How does a small protein grip a surface where greasy and charged groups sit side by side? That was the problem posed by a flavin reductase from an unclassified Micromonospora. The site offered a helix bearing alanines and a tryptophan among charged neighbors, bordered by loops and by aromatic residues on strands.

The target sequence was: MTGTGDGHEQEGAFRSVAGRFATGVAVATAVGPDGPVGMTVNSFTTVSLSPRMLLVCLRRDCRLLGAVRRTGRFAVTVLADDQRAEAAWFASRGRPSGADGFTGVTYDAERATGCPRLTDGVAYFGCEAVSADPAGDHAVLIGAVRSAGLLRPTPPLLFVDGHYARVAAPAEAQVAR

The starting design, a minibinder of 63 residues, was: METALERLKRRNPAAYRAFMESFREYGGHPDASALFEPGITYREFRQIFRDAEIEVARERRQQ

Backbone model:
């Protein structure tokens, strides 16, 4: 009759399968009524080259989505392999709200949007929101890219099998003497 | 001088144990929820992570 009691097992199995797909890690940001808002995401992809468009998927109950709906603007910073702490911080429900959540974080205002850009990352995008349509317990946020650029020339942070990971050293570097 | 991780151990030994147990088990992707006490700053949070990375890396090199 009901399979709702099995939902947590099915969710865990799905997460394990989904985790086999390695991703980068980014922090999506906006400016909320109480100051900057940021959220770690791995559900980022580029959508279009002409016009330049991307997406991120955000939980429907997160403060970031609310800020984006109010302002129409957001930014995305791709994290470097030495930014596991930033990734964990912006993924945690327990972090302080507003400016207190960004105190000590290295960031500036991204020029096209005014949204926080984590300047220690490897790349960034400044976006105008196009749509934020519901998809189950998330929303798919589509952005038109108004600015983009490279930051530090360091390897990106990866997420795979439920863990943060690093890009391996190139094979020729591993065999050199 | 006392590291941020040593301060955590002194001030909240239960949180220290939970964090380090998770950190060792999951290869540097710990359940950091134990660290979120009122007043935690990003700077202290970051330093605890870095101190833990150094400690675990040293332990593994000495095996």
């Amino acid at each position: 009759m009901t399979g709702t009691g099995d939902g947590h097992e099915q969710e865990g199995a799905f997460r394990s399968v989904a985790g086999r797909f390695a991703t980068g890690v980014a922090v999506a940001t906006a400016v909320g009524p109480d100051g900057p808002v940021g959220m770690t995401v791995n559900s980022f992809t580029t959508v279009s080259l002409s016009p330049r468009m991307l997406l991120v998927c955000l939980r429907r109950d997160c403060r970031l989505l609310g800020a984006v709906r109010r302002t129409g603007r957001f930014a995305v910073t791709v994290l470097a392999d030495d930014q596991r702490a930033e990734a964990a911080w912006f993924a945690s429900r327990g972090r302080p709200s507003g400016a207190d959540g960004f105190t000590g974080v290295t960031y500036d205002a991204e020029r096209a949007t005014g949204c926080p850009r984590l300047t220690d990352g490897v790349a960034y995008f400044g976006c105008e929101a196009v749509s934020a349509d519901p998809a189950g317990d998330h929303a798919v946020l589509i952005g038109a890219v108004r600015s983009a650029g490279l930051l530090r020339p360091t390897p990106p942070l990866l997420f795979v099998d439920g863990h943060y990971a690093r890009v391996a050293a190139p094979a020729e570097a591993q065999v050199a003497r | 001088m006392e590291t941020a991780l040593e301060r955590l151990k002194r001030r909240n030994p239960a949180a220290y144990r939970a964090f380090m147990e998770s950190f060792r088990e999951y290869g540097g992707h710990p359940d950091a929820s134990a660290l979120f006490e009122p007043g935690i700053t990003y700077r202290e949070f970051r330093q605890i992570f870095r101190d833990a990375e150094i400690e675990v890396a040293r332990e593994r090199r000495q095996q």

Every structure and binding effect here was computed, not measured. Each mutant was built on the current lead and compared with it, and a mutation was carried forward only if it produced a new lead.

His29Phe — predicted call: no real difference. In a binder loop, histidine had hydrogen-bonded to the backbone of target Gly162 and rested against His163. Phenylalanine lay against target Arg84 and Tyr164 instead, so new packing may have offset the lost bond. The starting design remained the lead.

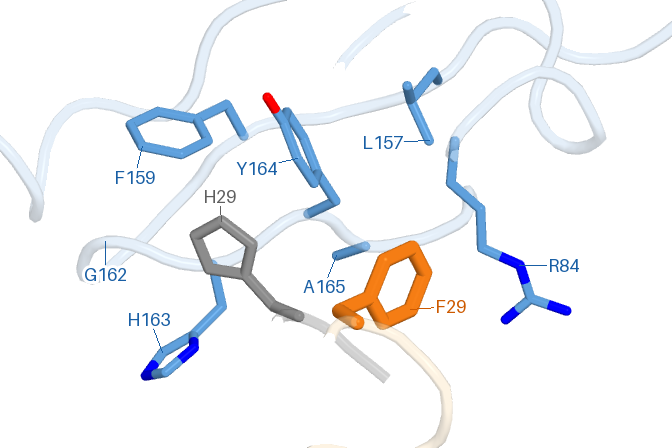
His29Phe, with the old side chain gray, the new one orange, and target residues including Arg84, Gly162, His163 and Tyr164 blue. Only one of the repeated predictions is pictured each time, with dashes for its possible hydrogen bonds; the text goes by what most predictions agree on, which may be fewer bonds.

Within the binder, the Tyr42Arg change sharply decreased predicted affinity for the target. From the third helix, tyrosine had hydrogen-bonded to target Glu86 and nestled against Trp89, Gly104 and Val105. The mutant could not be placed reliably, but a flexible, charged chain was presumably a poor substitute for a ring there.

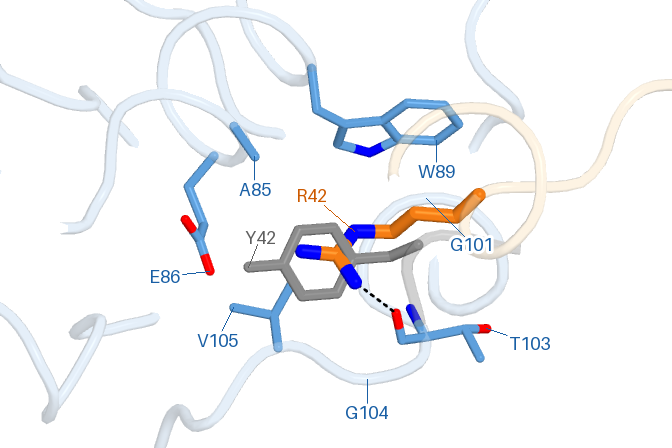
Tyr42Arg, with target Glu86, Trp89, Gly104 and Val105.

In silico, Asn12His raised affinity for the target, and this mutant became the current lead. Neither residue at this binder loop position kept steady contact with the target, while binder Ile40 eased away from target Trp89. The contacts did not explain the gain.

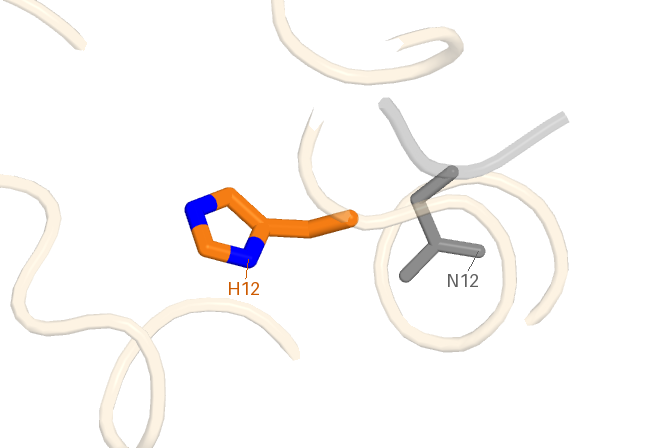
Asn12His, with no target residue near enough to draw.

Phe45Trp — predicted call: worse. On the binder's third helix, phenylalanine had covered target Ala85, Ala88 and Trp89. Tryptophan kept those partners and added a hydrogen bond to the Ala85 backbone. Perhaps accommodating the larger ring cost more than that bond repaid.

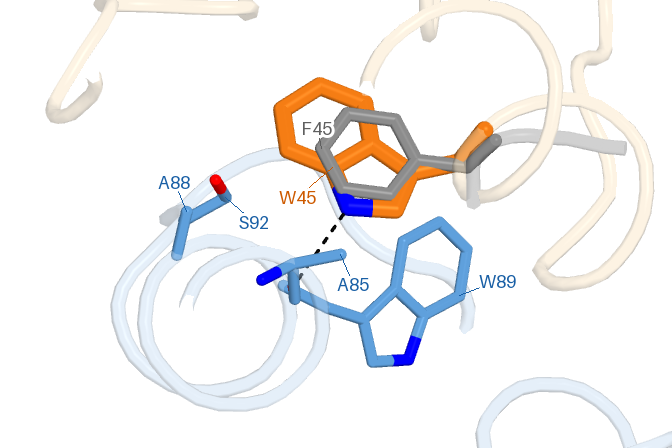
Phe45Trp, with target Ala85, Ala88, Trp89 and Ser92.

The binder's Ile40Arg change decreased its computed affinity. The loop isoleucine had only grazed target Trp89, and arginine merely brushed Trp89 and Pro96. Elsewhere, binder His29 lost its contact with target Tyr164, so the cost may have been partly indirect.

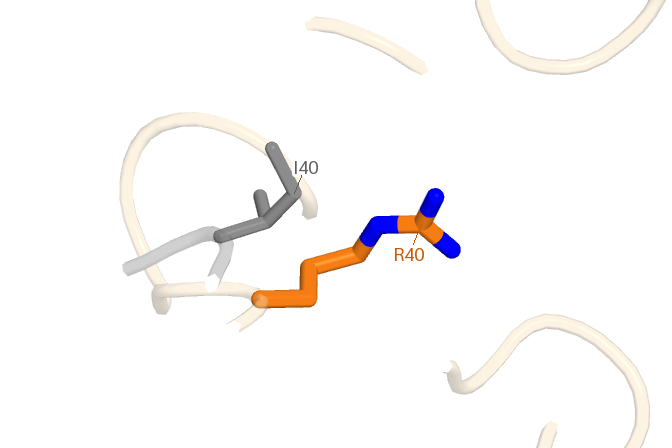
Ile40Arg, with no target residue within drawing range.

In silico, Arg43Tyr lowered affinity. Arginine, on the binder's third helix, had leaned on target Gly104, and tyrosine reached Thr103 as well. Binder Ile40 regained target Trp89, but binder Phe49 lost target Arg84, hinting at an unfavorable trade across the interface.

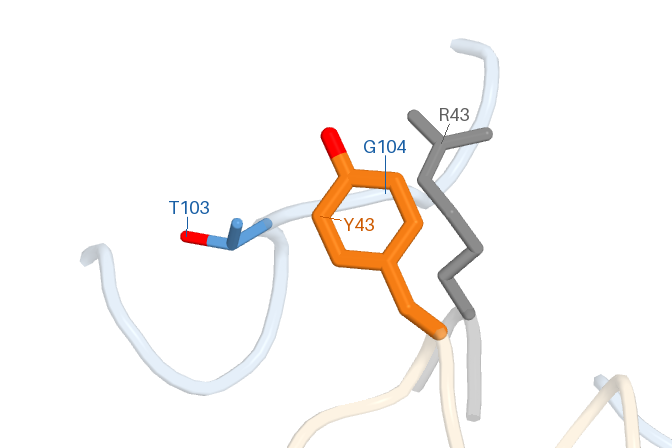
Arg43Tyr, with target Thr103 and Gly104.

Phe49Ile — predicted call: worse. Farther along that binder helix, phenylalanine had lain across target Arg84, Ala85 and Ala88, whereas isoleucine made no lasting contact. Being hydrophobic was apparently not enough without the reach of a ring.

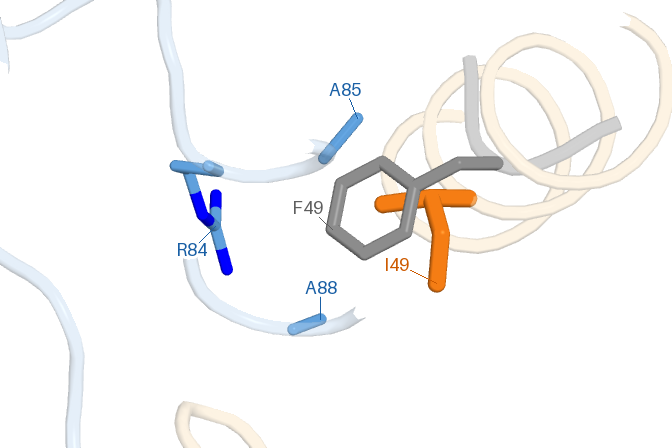
Phe49Ile, with target Arg84, Ala85 and Ala88.

Within the binder's second helix, the Tyr26Arg change increased predicted affinity, giving a new lead. Tyrosine had skimmed target Gly162 and His163, and arginine skimmed only His163. Meanwhile, binder Pro30 took over from Phe49 against target Ala88. A subtle reseating may have helped, though the direct contacts offered no clear reason.

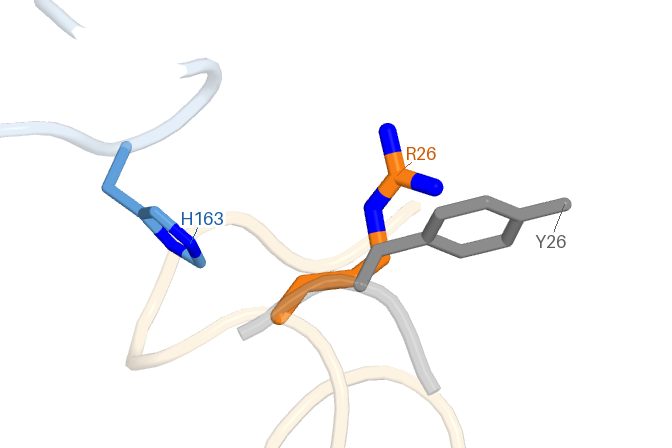
Tyr26Arg, with target His163.

In silico, Ala32Gln lowered affinity greatly. With alanine, this binder loop had hydrogen-bonded through its backbone to target Ser92, while glutamine simply pressed against that serine. Binder Pro30, Phe36 and Thr41 also lost their respective contacts with target Ala88, Pro96 and Thr103. The longer side chain probably pushed the loop out of place.

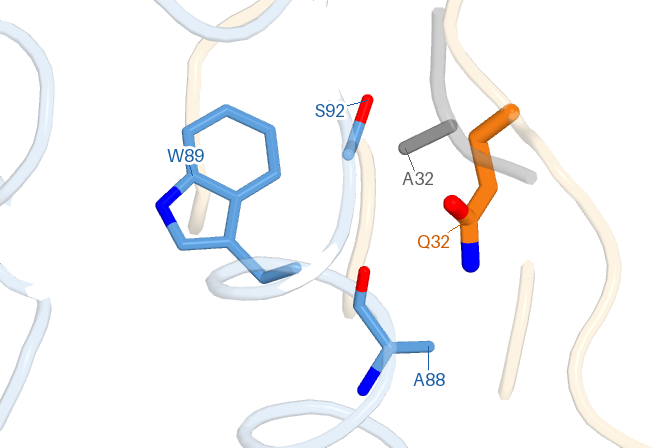
Ala32Gln, with target Ala88, Trp89 and Ser92.

Tyr42Phe — predicted call: better, and it joined the lead. Removing the hydroxyl sacrificed the hydrogen bond to target Glu86, yet the ring still sat among Ala85, Glu86, Trp89, Gly104 and Val105, and the residue's backbone now bonded to that of target Thr103. The ring seemed to be what mattered, and the hydroxyl may never have repaid the cost of shedding its water.

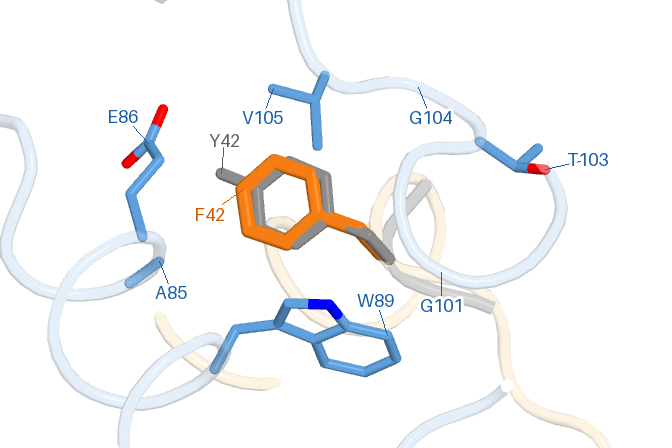
Tyr42Phe, with target Ala85, Glu86, Trp89, Thr103, Gly104 and Val105.

Within the binder, the Gly28Leu change markedly decreased modelled affinity. The loop glycine had scarcely met target Arg84 and Tyr164. Leucine settled against both, and binder Arg46 reached target Ala85, so the contacts alone did not explain the drop. Glycine permits backbone angles that strain other residues, and this loop may have needed them.

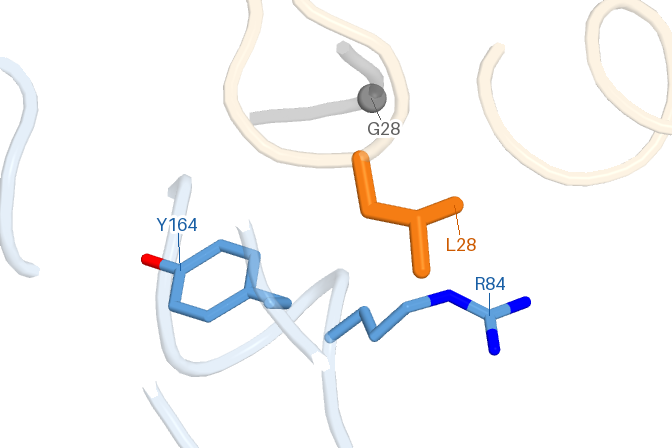
Gly28Leu, with target Arg84 and Tyr164.

In silico, Arg43Lys left affinity about the same, so the lead kept its arginine. Lysine preserved the backbone-to-backbone hydrogen bond with target Thr103 but let go of Gly104, while binder Arg46 and Phe49 picked up target Ala85 and Ala88, respectively. Either flexible, positive side chain seemed acceptable where tyrosine had not been.

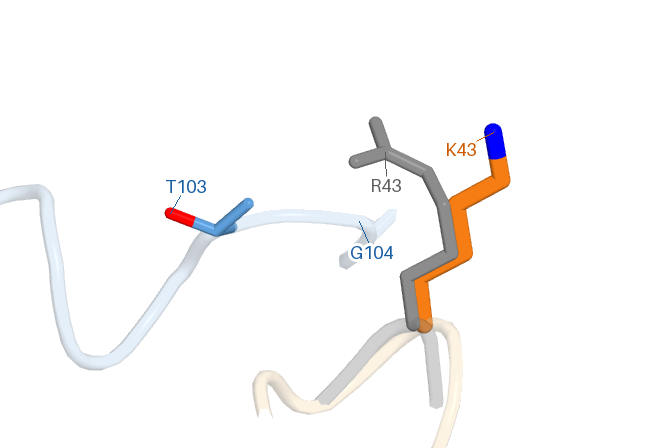
Arg43Lys, with target Thr103 and Gly104.

Phe36His — predicted call: worse. From its binder loop, phenylalanine had tucked against target Trp89, Ser92, Gly94, Arg95 and Pro96. Histidine kept most of these and hydrogen-bonded to Ser92, and binder Ser33 bonded to the backbone of target Arg93. However, binder Ala32 lost its own bond to Ser92. The more polar ring may have competed for that serine while suiting tryptophan and proline less well.

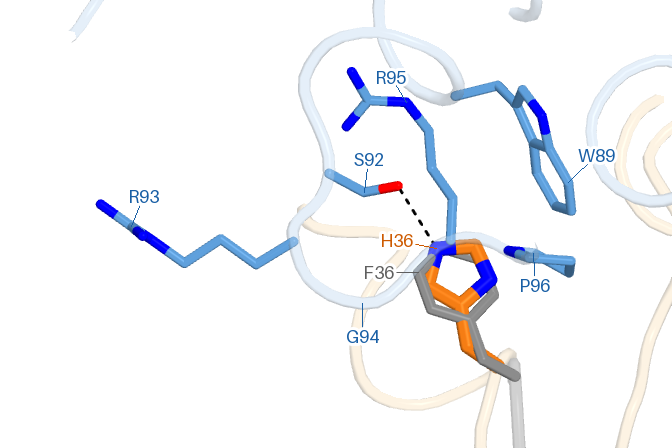
Phe36His, with target Trp89, Ser92, Arg93, Gly94, Arg95 and Pro96.

The binder's His29Asn change increased its expected affinity and was carried into the lead. By this stage, the loop histidine had only been resting against target Tyr164. Asparagine held that contact and added a hydrogen bond to the same tyrosine. Its compact amide plausibly offered a bonding geometry that neither histidine nor phenylalanine had provided.

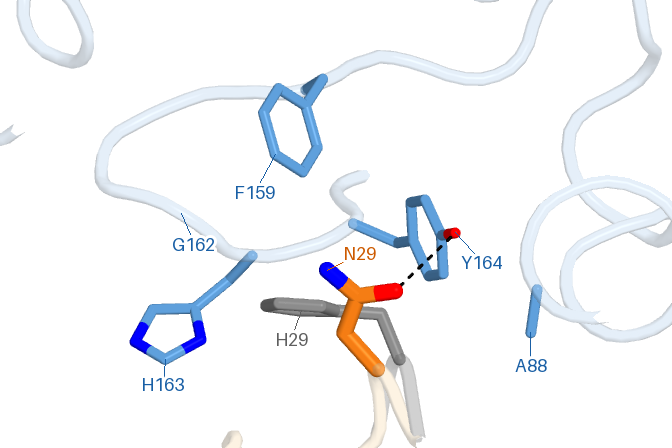
His29Asn, with target Phe159, Gly162, His163 and Tyr164.

In silico, Phe49Tyr did not appreciably alter affinity, and the current lead stood. Both rings lay against target Arg84 and Ala85, and the hydroxyl found no hydrogen-bond partner on the target. Together with the isoleucine result, this suggested that aromatic reach was what counted.

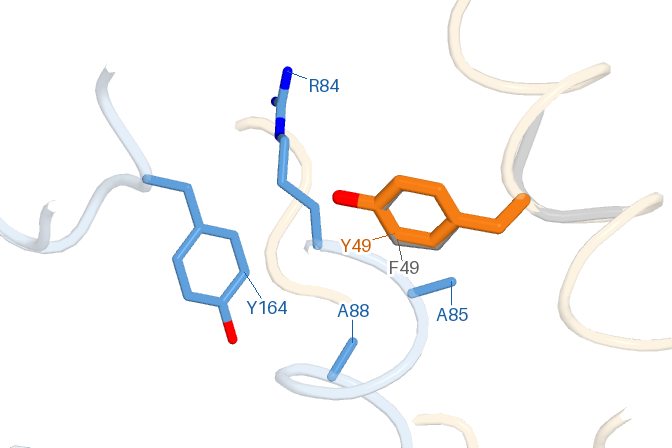
Phe49Tyr, with target Arg84, Ala85, Ala88 and Tyr164.

Phe42Trp — predicted call: far worse. Tryptophan touched the same target residues as phenylalanine but exchanged the backbone bond with Thr103 for a hydrogen bond to the Gly104 backbone. Binder Pro30, Ala32 and Thr41 lost their respective holds on target Ala88, Ser92 and Thr103, as though the oversized ring had levered the loop away.

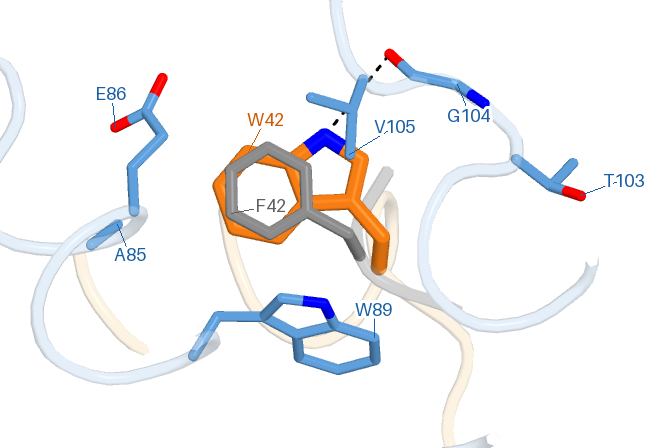
Phe42Trp, with target Ala85, Glu86, Trp89, Thr103, Gly104 and Val105.

Within the binder, the Phe45Asn change severely decreased predicted affinity. Phenylalanine had spanned target Ala85, Ala88 and Trp89, and with asparagine no trustworthy bound arrangement emerged. A small polar amide probably could not cover this nonpolar patch, just as tryptophan may have crowded it.

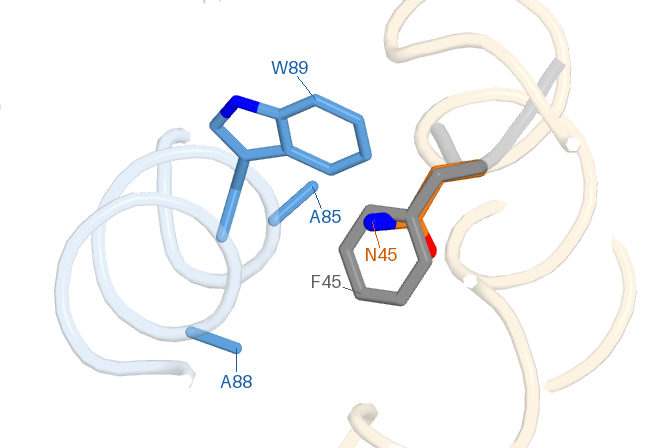
Phe45Asn, with target Ala85, Ala88 and Trp89.

The best design overall carried Asn12His/Tyr26Arg/His29Asn/Tyr42Phe and was predicted to bind far better than the starting design.

Its sequence was: METALERLKRRHPAAYRAFMESFRERGGNPDASALFEPGITFREFRQIFRDAEIEVARERRQQ

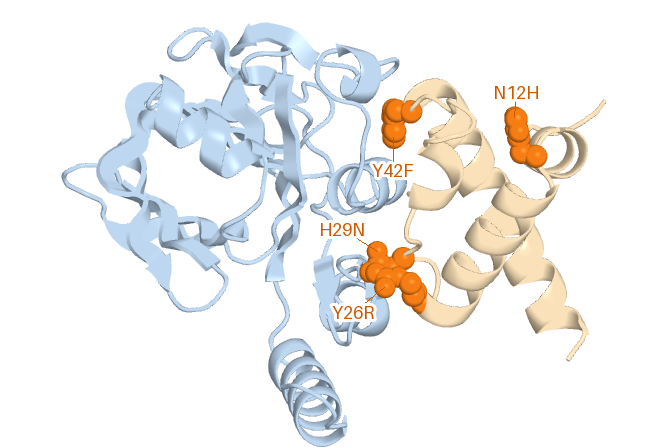
The whole final complex, with the target pale blue, the binder pale orange, and side chains that differ from the start as orange spheres.

So what did this target want from a binder? The predictions favored phenylalanines at binder positions 36, 42 and 45, gathered around target Trp89, and either phenylalanine or tyrosine at 49, against target Arg84 and Ala85. Around that core they favored Asn29 bonding to target Tyr164, a small Ala32 whose backbone reached target Ser92, and glycine at 28. The backbone at binder positions 42 and 43 bonded to target Thr103, with arginine or lysine preferred at 43. Binder Glu53 formed a salt bridge with target Arg84 but was never varied, and binder His12 and Arg26 were favored for unclear reasons.

The predictions argued against polar or charged replacements in the aromatic core, tryptophan at 42 or 45, isoleucine at 49, arginine at 40, tyrosine at 43, and bulk at 28 or 32. In these models, an extra hydrogen bond did not rescue a side chain that seemed too large or too polar for its place.